Fitting a minibinder to the bS18 acetyltransferase of Kingella

The surface this binder covers is a stretch of beta sheet with an acidic middle, bordered by loops carrying aromatic and basic side chains. It belongs to the [ribosomal protein bS18]-alanine N-acetyltransferase from Kingella. Every structure and binding outcome here is predicted; none has been measured.

The target: MIQIRELLPEETAQLAQLEAKNHPSPWSEAHFKAACTSSHDTVWLLQVHQEWAAWMVWQHVCGEIELHLITTAAEHRRQGLAGRLLQALEKAACTLNAQRILLEVRASNTAAQQLYHKHGFVQIATRKNYYGGTEDAWIMEKLC

The starting design, an 80-residue minibinder: MKEVPLSEAMKLIKELEGLDVEINERELPDYVTIKIVFPDGSYLSLRYASNNPEHAEVEPLEATAKPRFKFEGDSLVYRR

Computed backbone of the complex, before any changes:
């Protein structure tokens, strides 16, 4: 059973530990706490039964949604869980009447780029040396 | 989005601090994102890399047909 819910504020340490194992630029507990205390940010947790399998952080300000983080735990990858989170985000964007969703993705992350293309995102820019000063980012956009 | 020198983006933010705006800044592992929201719902979206910030990407989003922002070359100018 797959369930998506908001992360509870007391769960930030646990999520940060999982994030550190599963992301090349992991969010810290402080980053998750800041998101949980912001009126503009949402932290989603996707559970497969009771297991924490994927998570997403996104921000909504006026007509713009920014996808700040999407991570799938290594043992749960390639099962469409990131896609389930994106579908939920697309529904939230519709409910909020957002004009677009923006994100950044490493130029080397072809799996994520393909997933975003499948969901109607298009590349609108490249930022040279964005990640760590050495790797380019794609800026991608989905109009709503 | 338009790429501008970070120094120009910071000048703009400085000009806006005296106005009735909401500033939402988030520092993420790889970049900083800033949203500046005006009372009419217009906003300025800006972002720059945390580790080597030479340029920022800036985009004004206008809630009305009368723009508050204008690009003059590489400078984004706010109009009251």
């Amino acid at each position: 059973m797959i369930q998506i819910r908001e992360l509870l504020p007391e769960e930030t340490a646990q999520l940060a530990q999982l994030e550190a194992k599963n992301h090349p630029s992991p969010w810290s507990e402080a980053h998750f706490k800041a998101a949980c205390t912001s009126s503009h940010d949402t932290v989603w947790l996707l559970q497969v039964h009771q297991e924490w399998a994927a998570w997403m952080v996104w921000q909504h300000v006026c007509g713009e949604i920014e996808l700040h983080l999407i991570t799938t735990a290594a043992e749960h990858r390639r099962q469409g869980l990131a896609g389930r989170l994106l579908q939920a985000l697309e529904k939230a964007a519709c409910t909020l009447n957002a004009q677009r969703i923006l994100l950044e993705v490493r130029a080397s992350n072809t799996a994520a780029q393909q997933l975003y293309h499948k969901h109607g995102f298009v590349q609108i820019a490249t930022r040279k040396n964005y990640y760590g000063g050495t790797e380019d980012a794609w800026i991608m956009e989905k109009l709503c | 989005m338009k790429e501008v020198p970070l120094s120009e983006a910071m000048k703009l933010i400085k000009e806006l601090e005296g106005l009735d705006v909401e500033i939402n800044e988030r520092e993420l592992p790889d970049y900083v994102t800033i949203k500046i929201v005006f009372p009419d719902g217009s906003y300025l979206s800006l972002r720059y890399a945390s580790n080597n910030p030479e340029h920022a990407e800036v985009e004004p989003l206008e809630a009305t047909a009368k723009p508050r922002f204008k690009f003059e070359g590489d400078s984004l100018v706010y109009r009251r």

The binder lays its own sheet across the target's E64, E66 and E104, reaching W27 in one direction and R100 and R127 in others. At each step, a script makes one or more substitutions in the best design so far, the incumbent, and the variant is compared with it.

What does E3Q+L28G+K35R do across the first three strands? Predicted binding is far weaker. The variant cannot be placed on the target with confidence, so its contacts are unknown. Before, the binder's E3 paired with target R127, L28 lay against target W27 and H68, and K35 paired with target E66. Losing a charge and a hydrophobic anchor could both matter, but no single substitution can be blamed.

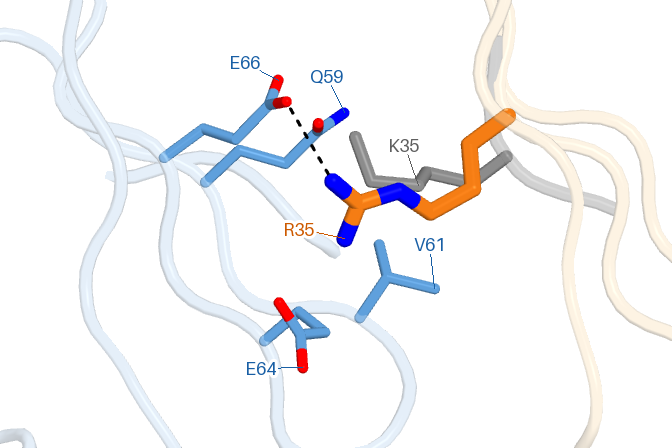
K35R near target Q59, V61, E64 and E66, with the old side chain gray, the new one orange and target residues blue. Here and below, any dashes link polar atoms that lie close in one sampled model; the text follows the consensus of the predictions, so the two can differ.

How does M1F fare at the binder's N-terminus? Predicted affinity is lower. Methionine only grazes target L102, whereas phenylalanine rests against it. The added contact does not explain the decline, and the starting design stays.

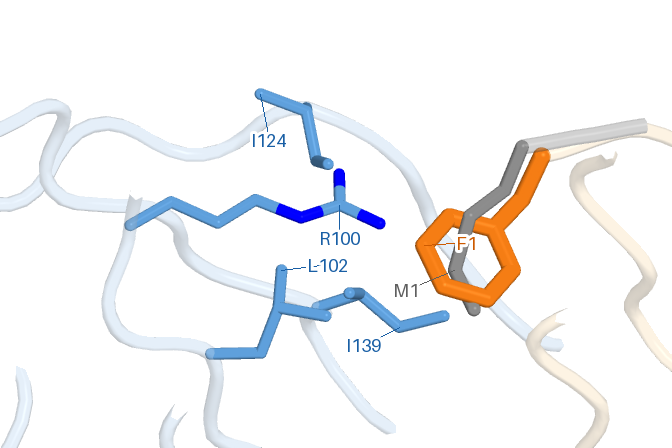
M1F near target R100, L102, I124 and I139.

What about E3I+Y31K, in strands 1 and 3? The pair is predicted to strengthen binding and gives a new incumbent. I3 still leans on target R127, without the salt bridge. Where Y31 lay against target E104 and Y130, K31 forms salt bridges with target E66 and E104 and a hydrogen bond to H68. A positive charge plausibly suits this acidic patch, though the credit cannot be divided.

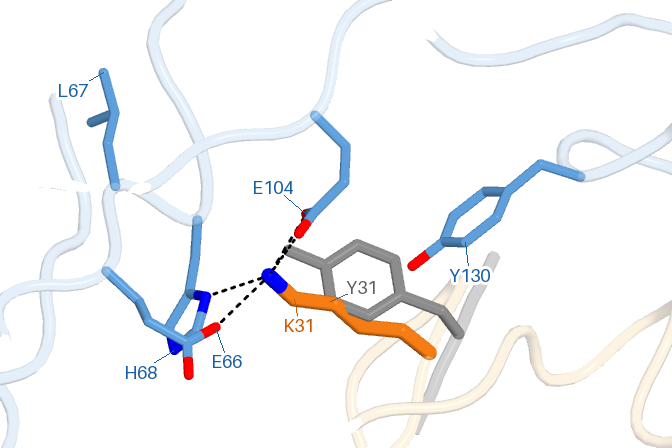
Y31K among target E66, H68, E104 and Y130.

Does N24Q+Y43K, in strands 2 and 4, help? Predicted binding is weaker. Q24 touches target H40 but lacks the asparagine's hydrogen bond to it. Y43 covered target C62, G63 and E64, while K43 keeps only C62, and the binder's K35 loses its salt bridge to target E64. The new lysine finds no acidic partner.

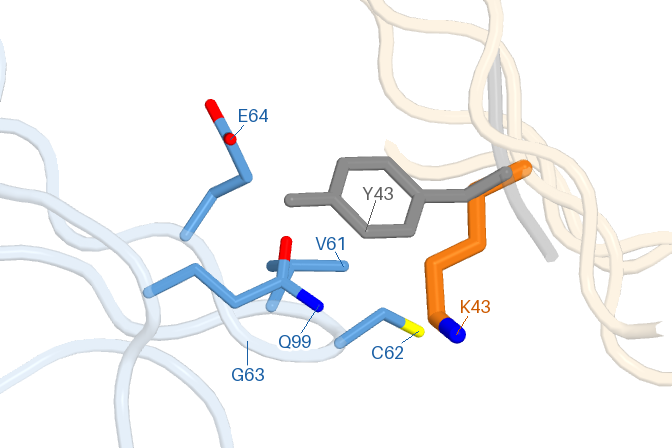
Y43K beside target V61, C62, G63 and E64.

What comes of H55F+E57L in strand 5? Predicted affinity is much lower. F55 keeps the backbone hydrogen bond to target R127, and L57 still touches target R127 and I139. Leucine cannot replace the glutamate's salt bridge to that arginine, however, which is a likely cost.

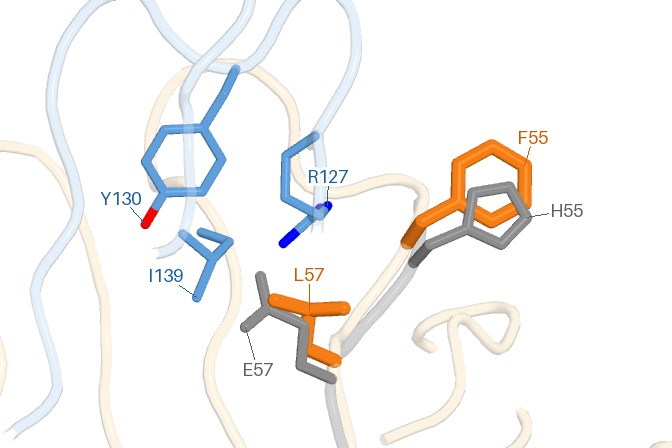
H55F and E57L near target R127, Y130 and I139.

How does the binder respond to N52H+A56G+E59D, in strand 5 and the loop before it? This step is predicted to weaken binding sharply. N52 hydrogen-bonded to the backbone of target K128 and N129, while H52 has no lasting contact. G56 loses a faint touch on target R127 and may loosen the strand. D59 keeps the salt bridge to target R100 but sits near the like charge of target E141.

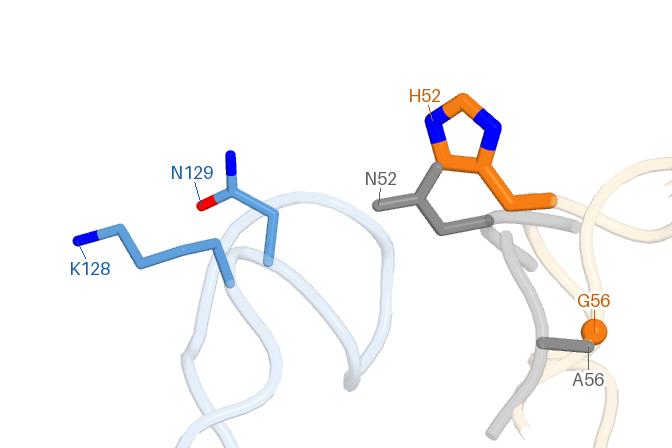
N52H and A56G, shown with target K128 and N129.

And A56P alone, in the same strand? Predicted binding is again far weaker. The alanine hardly reaches target R127, and the proline makes no steady contact. Yet elsewhere the binder's T33 loses target E66 and K35 loses target E64. Proline lacks a backbone NH and fits poorly in most strands, so it may distort the sheet that presents these residues.

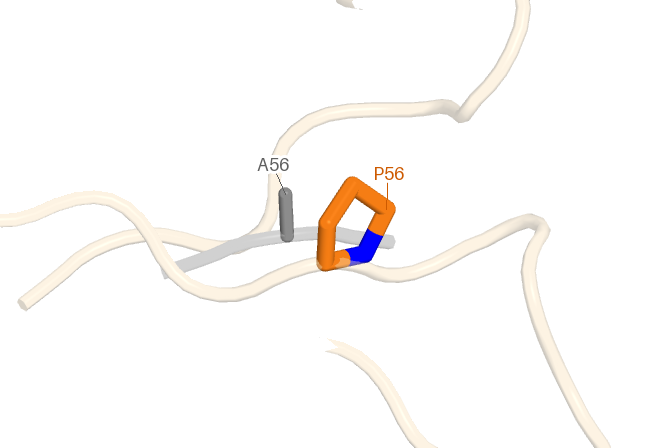
A56P, with no target residue close enough to be drawn.

Where does T33L+E57L, in strands 3 and 5, lead? To much lower predicted affinity. L33 touches target E66 as threonine did, but L57 has no salt bridge and only brushes target R127 and I139. The binder's K31 also loses its bonds to target E66 and H68. E57L has now appeared with different partners in two large declines, which casts suspicion on it.

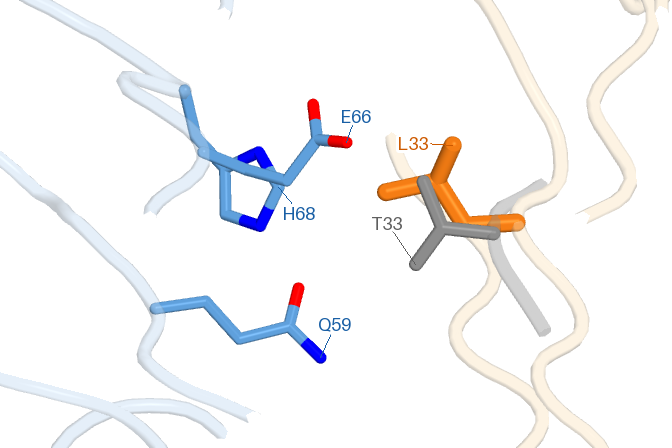
T33L beside target Q59, E66 and H68.

What happens with V37A in strand 3? Predicted binding is stronger, and the variant becomes the incumbent. Valine's contact with target C62 disappears, but the binder's E27 gains a backbone hydrogen bond to target H31, P29 meets target S25, and Y43 hydrogen-bonds to target H40. Other contacts are lost, so the benefit may come from a shift in how the binder sits.

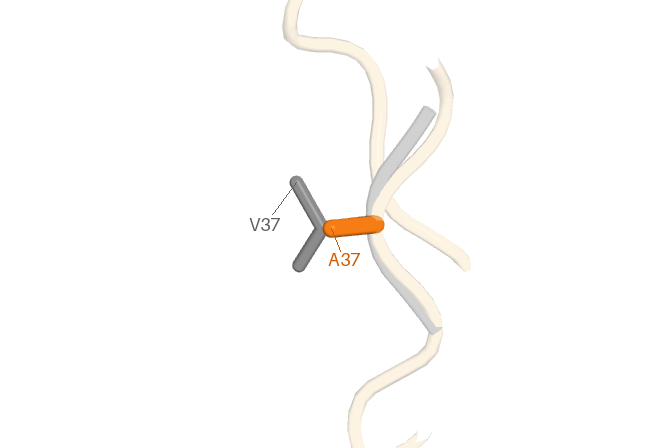
V37A, with the old binder laid onto the new pose and no target residue close enough to be drawn.

Is N24I+E59Q, in strands 2 and 5, an improvement? Predicted affinity is lower. I24 reaches target H40 and V61, where asparagine had no stable contact in this incumbent. Q59 removes a negative charge near target E64 but trades the salt bridge to target R100 for a hydrogen bond. The binder's K31 and Y43 lose hydrogen bonds to target H68 and H40, respectively, perhaps outweighing the gains.

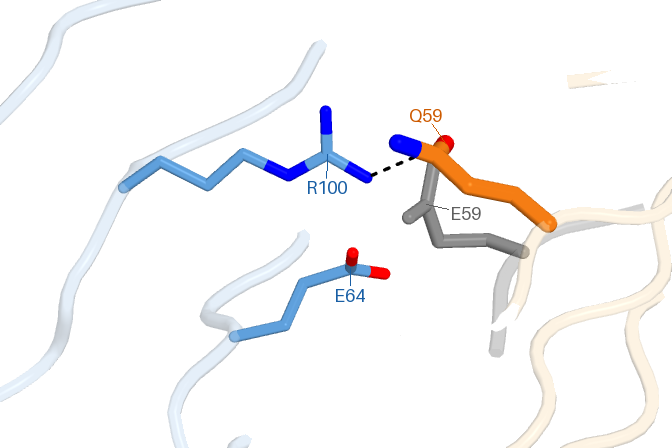
E59Q near target E64 and R100.

What is the effect of K31R+E62I, in strand 3 and the loop after strand 5? Predicted binding becomes much weaker. R31 pairs with target E66 and E104 but lacks lysine's hydrogen bond to H68. I62 loses a marginal contact with target C62, and the binder's N52 lets go of the target backbone at K128 and N129. Keeping a positive charge at binder position 31 is evidently no guarantee.

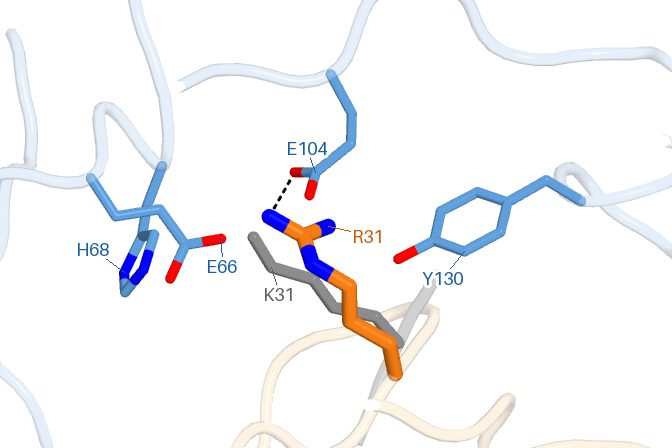
K31R among target E66, H68, E104 and Y130.

How does A37V+Y43L+E59Q play out across strands 3, 4 and 5? It is predicted to strengthen binding and takes over as incumbent. V37 restores the contact with target C62. L43 rests on target E64, giving up tyrosine's contacts with H40, V61 and C62. The binder's Q59 loses the salt bridge to target R100 but lies along R100 and L102, with a backbone hydrogen bond to R100 and a hydrogen bond to E141. A neutral amide may suit these mixed charges, although the earlier decline with E59Q suggests that context matters.

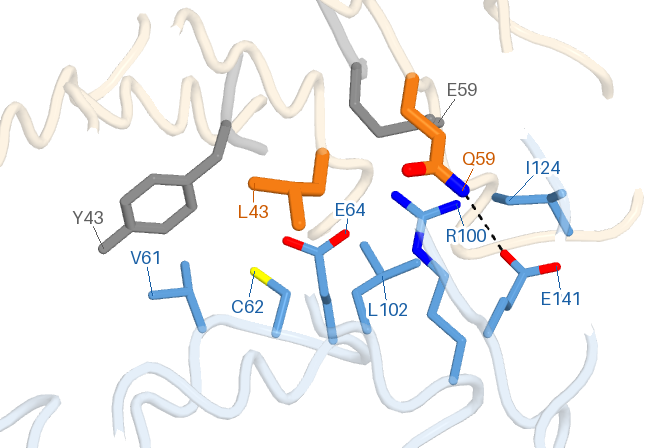
Y43L and E59Q near target C62, E64, R100, L102 and E141.

What follows from P29W+L61M, in the loop before strand 3 and in strand 5? Predicted affinity drops steeply. Proline sat against target W27 and H31, while tryptophan covers S25, P26 and W27, and the binder's D30 loses its hydrogen bond to target S25. M61 keeps target G63 and Q99 but loses E64 and R100. A reshaped loop and a poorer fit for methionine are both possible causes.

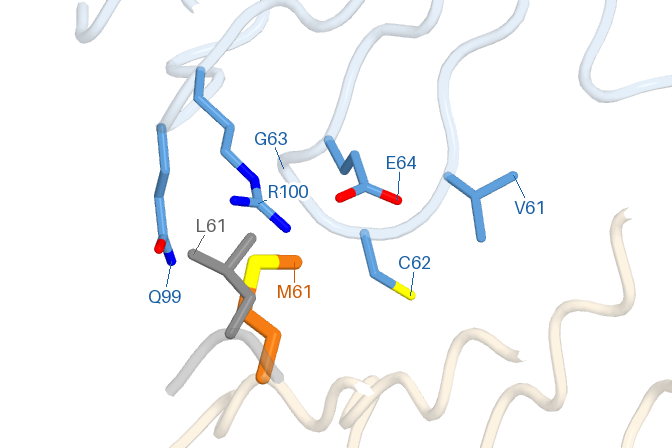
L61M near target G63, E64, Q99 and R100.

Does N24L+T33A+V37M, in strands 2 and 3, make a difference? Predicted binding is about the same, and the incumbent stays. L24 settles against target H40, A33 remains marginal near target E66, and M37 adds target V61 to C62. Meanwhile the binder's K31 loses its hydrogen bond to target H68 and R47 its salt bridge to target E66, so gains and losses may cancel.

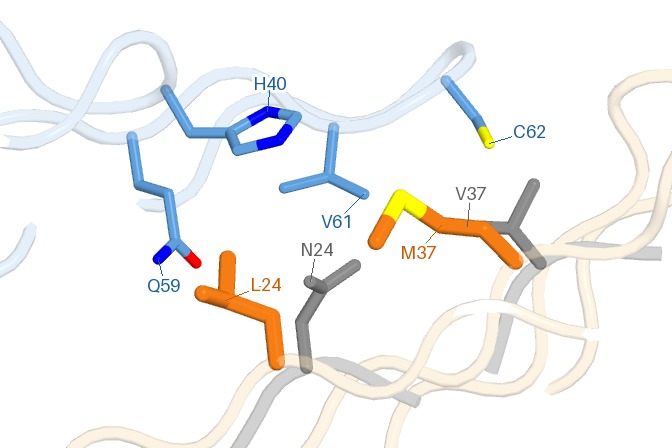
N24L and V37M near target H40, V61 and C62.

What about D30Q+K31A+L61Q, in strands 3 and 5 and the loop before strand 3? Predicted binding is far weaker. Q30 touches target Y130 and Y131 but loses the hydrogen bond to S25. A31 touches only target Y130, surrendering the bonds to E66, E104 and H68. Q61 swaps leucine's broad contact for a hydrogen bond to target Q99. Withdrawing the charge from the acidic patch is a likely contributor.

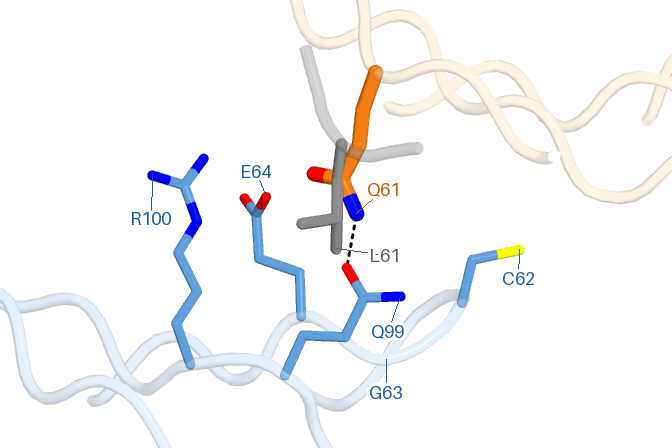
L61Q near target G63, E64, Q99 and R100.

How does D30E+A49G+N51K fare, in strand 4 and two loops? Predicted affinity is lower. E30 keeps target S25 and Y131 and adds a salt bridge to R106 and a hydrogen bond to the G132 backbone. K51 touches target G132 as asparagine did. G49 nearly loses alanine's contact with target Y130 and may make the strand more flexible, a possible reason the extra bonds do not pay.

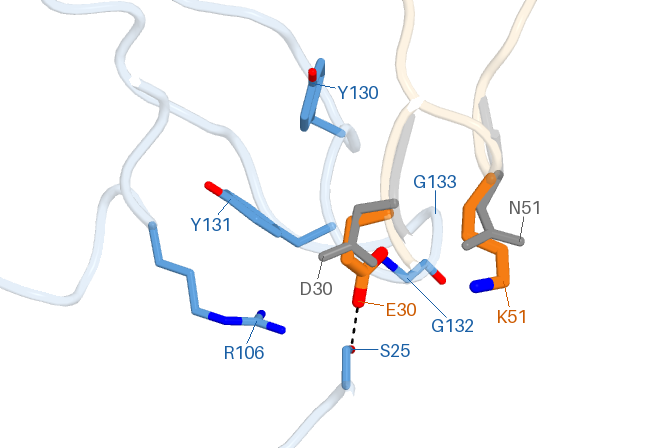
D30E and N51K near target S25, R106, Y131 and G132.

What does V37I+R47D+Q59I do in strands 3, 4 and 5? It is predicted to weaken binding greatly. I37 adds target V61 to C62, and I59 keeps target R100 and L102 but loses the hydrogen bond to E141. R47 formed a salt bridge with target E66, whereas D47 puts a negative charge beside both E66 and E104. That repulsion is the most obvious suspect.

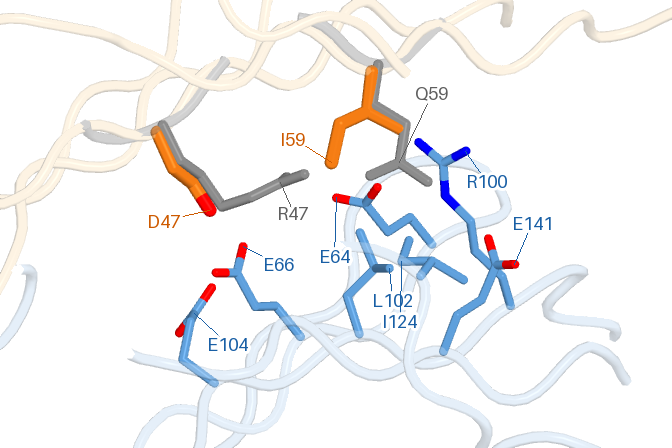
R47D and Q59I near target E66, R100, L102, E104 and E141.

And P29I+E57R, in the loop before strand 3 and in strand 5? Predicted affinity is far lower. No reliable placement emerges, leaving the new contacts unknown. The binder gives up the proline that met target W27 and H31, and an arginine replaces the glutamate paired with target R127, where it would probably be repelled.

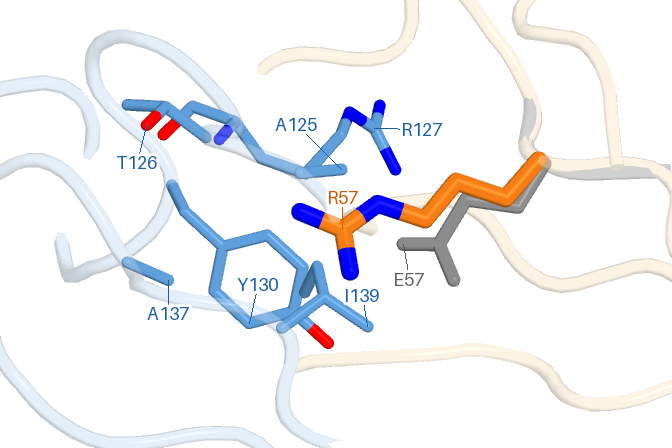
E57R, with the variant laid onto the earlier design's pose near target R127, Y130 and I139.

The best design overall comes from the A37V+Y43L+E59Q step and differs from the start by E3I+Y31K+Y43L+E59Q. Its predicted binding is far stronger than the starting design's, and its interface is modelled with confidence.

Its sequence: MKIVPLSEAMKLIKELEGLDVEINERELPDKVTIKIVFPDGSLLSLRYASNNPEHAEVQPLEATAKPRFKFEGDSLVYRR

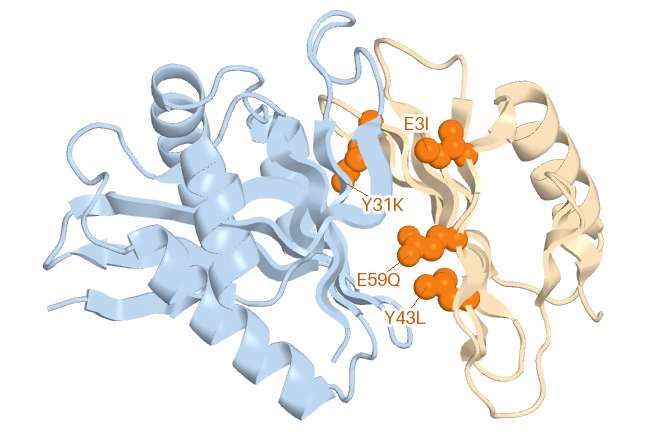
The whole final complex, with the target pale blue, the binder pale orange and side chains that differ from the start as orange spheres.

For this target, the predictions favor positive charge over E64, E66 and E104, supplied by the binder's K31, K35 and R47. Around that core they favor a glutamate at binder position 57 for target R127, and an asparagine at 52 for the target backbone at K128 and N129. The binder's L28 and P29 cover target W27, D30 hydrogen-bonds to target S25, and L61 fits against target G63, E64, Q99 and R100. Binder Q59, near target R100 and E141, is favored in the company of V37 and L43, while position 37 accepts more than one small or nonpolar side chain.

The predictions argue against an acid facing the target's acidic patch, against removing or reversing the charge at binder position 57, and against glycine or proline in the binder's strands. Most of this evidence comes from combined substitutions; only the declines with A56P and M1F, and the gain with V37A, stand alone. M1F and V37A also warn that more contact at one position need not mean higher predicted affinity.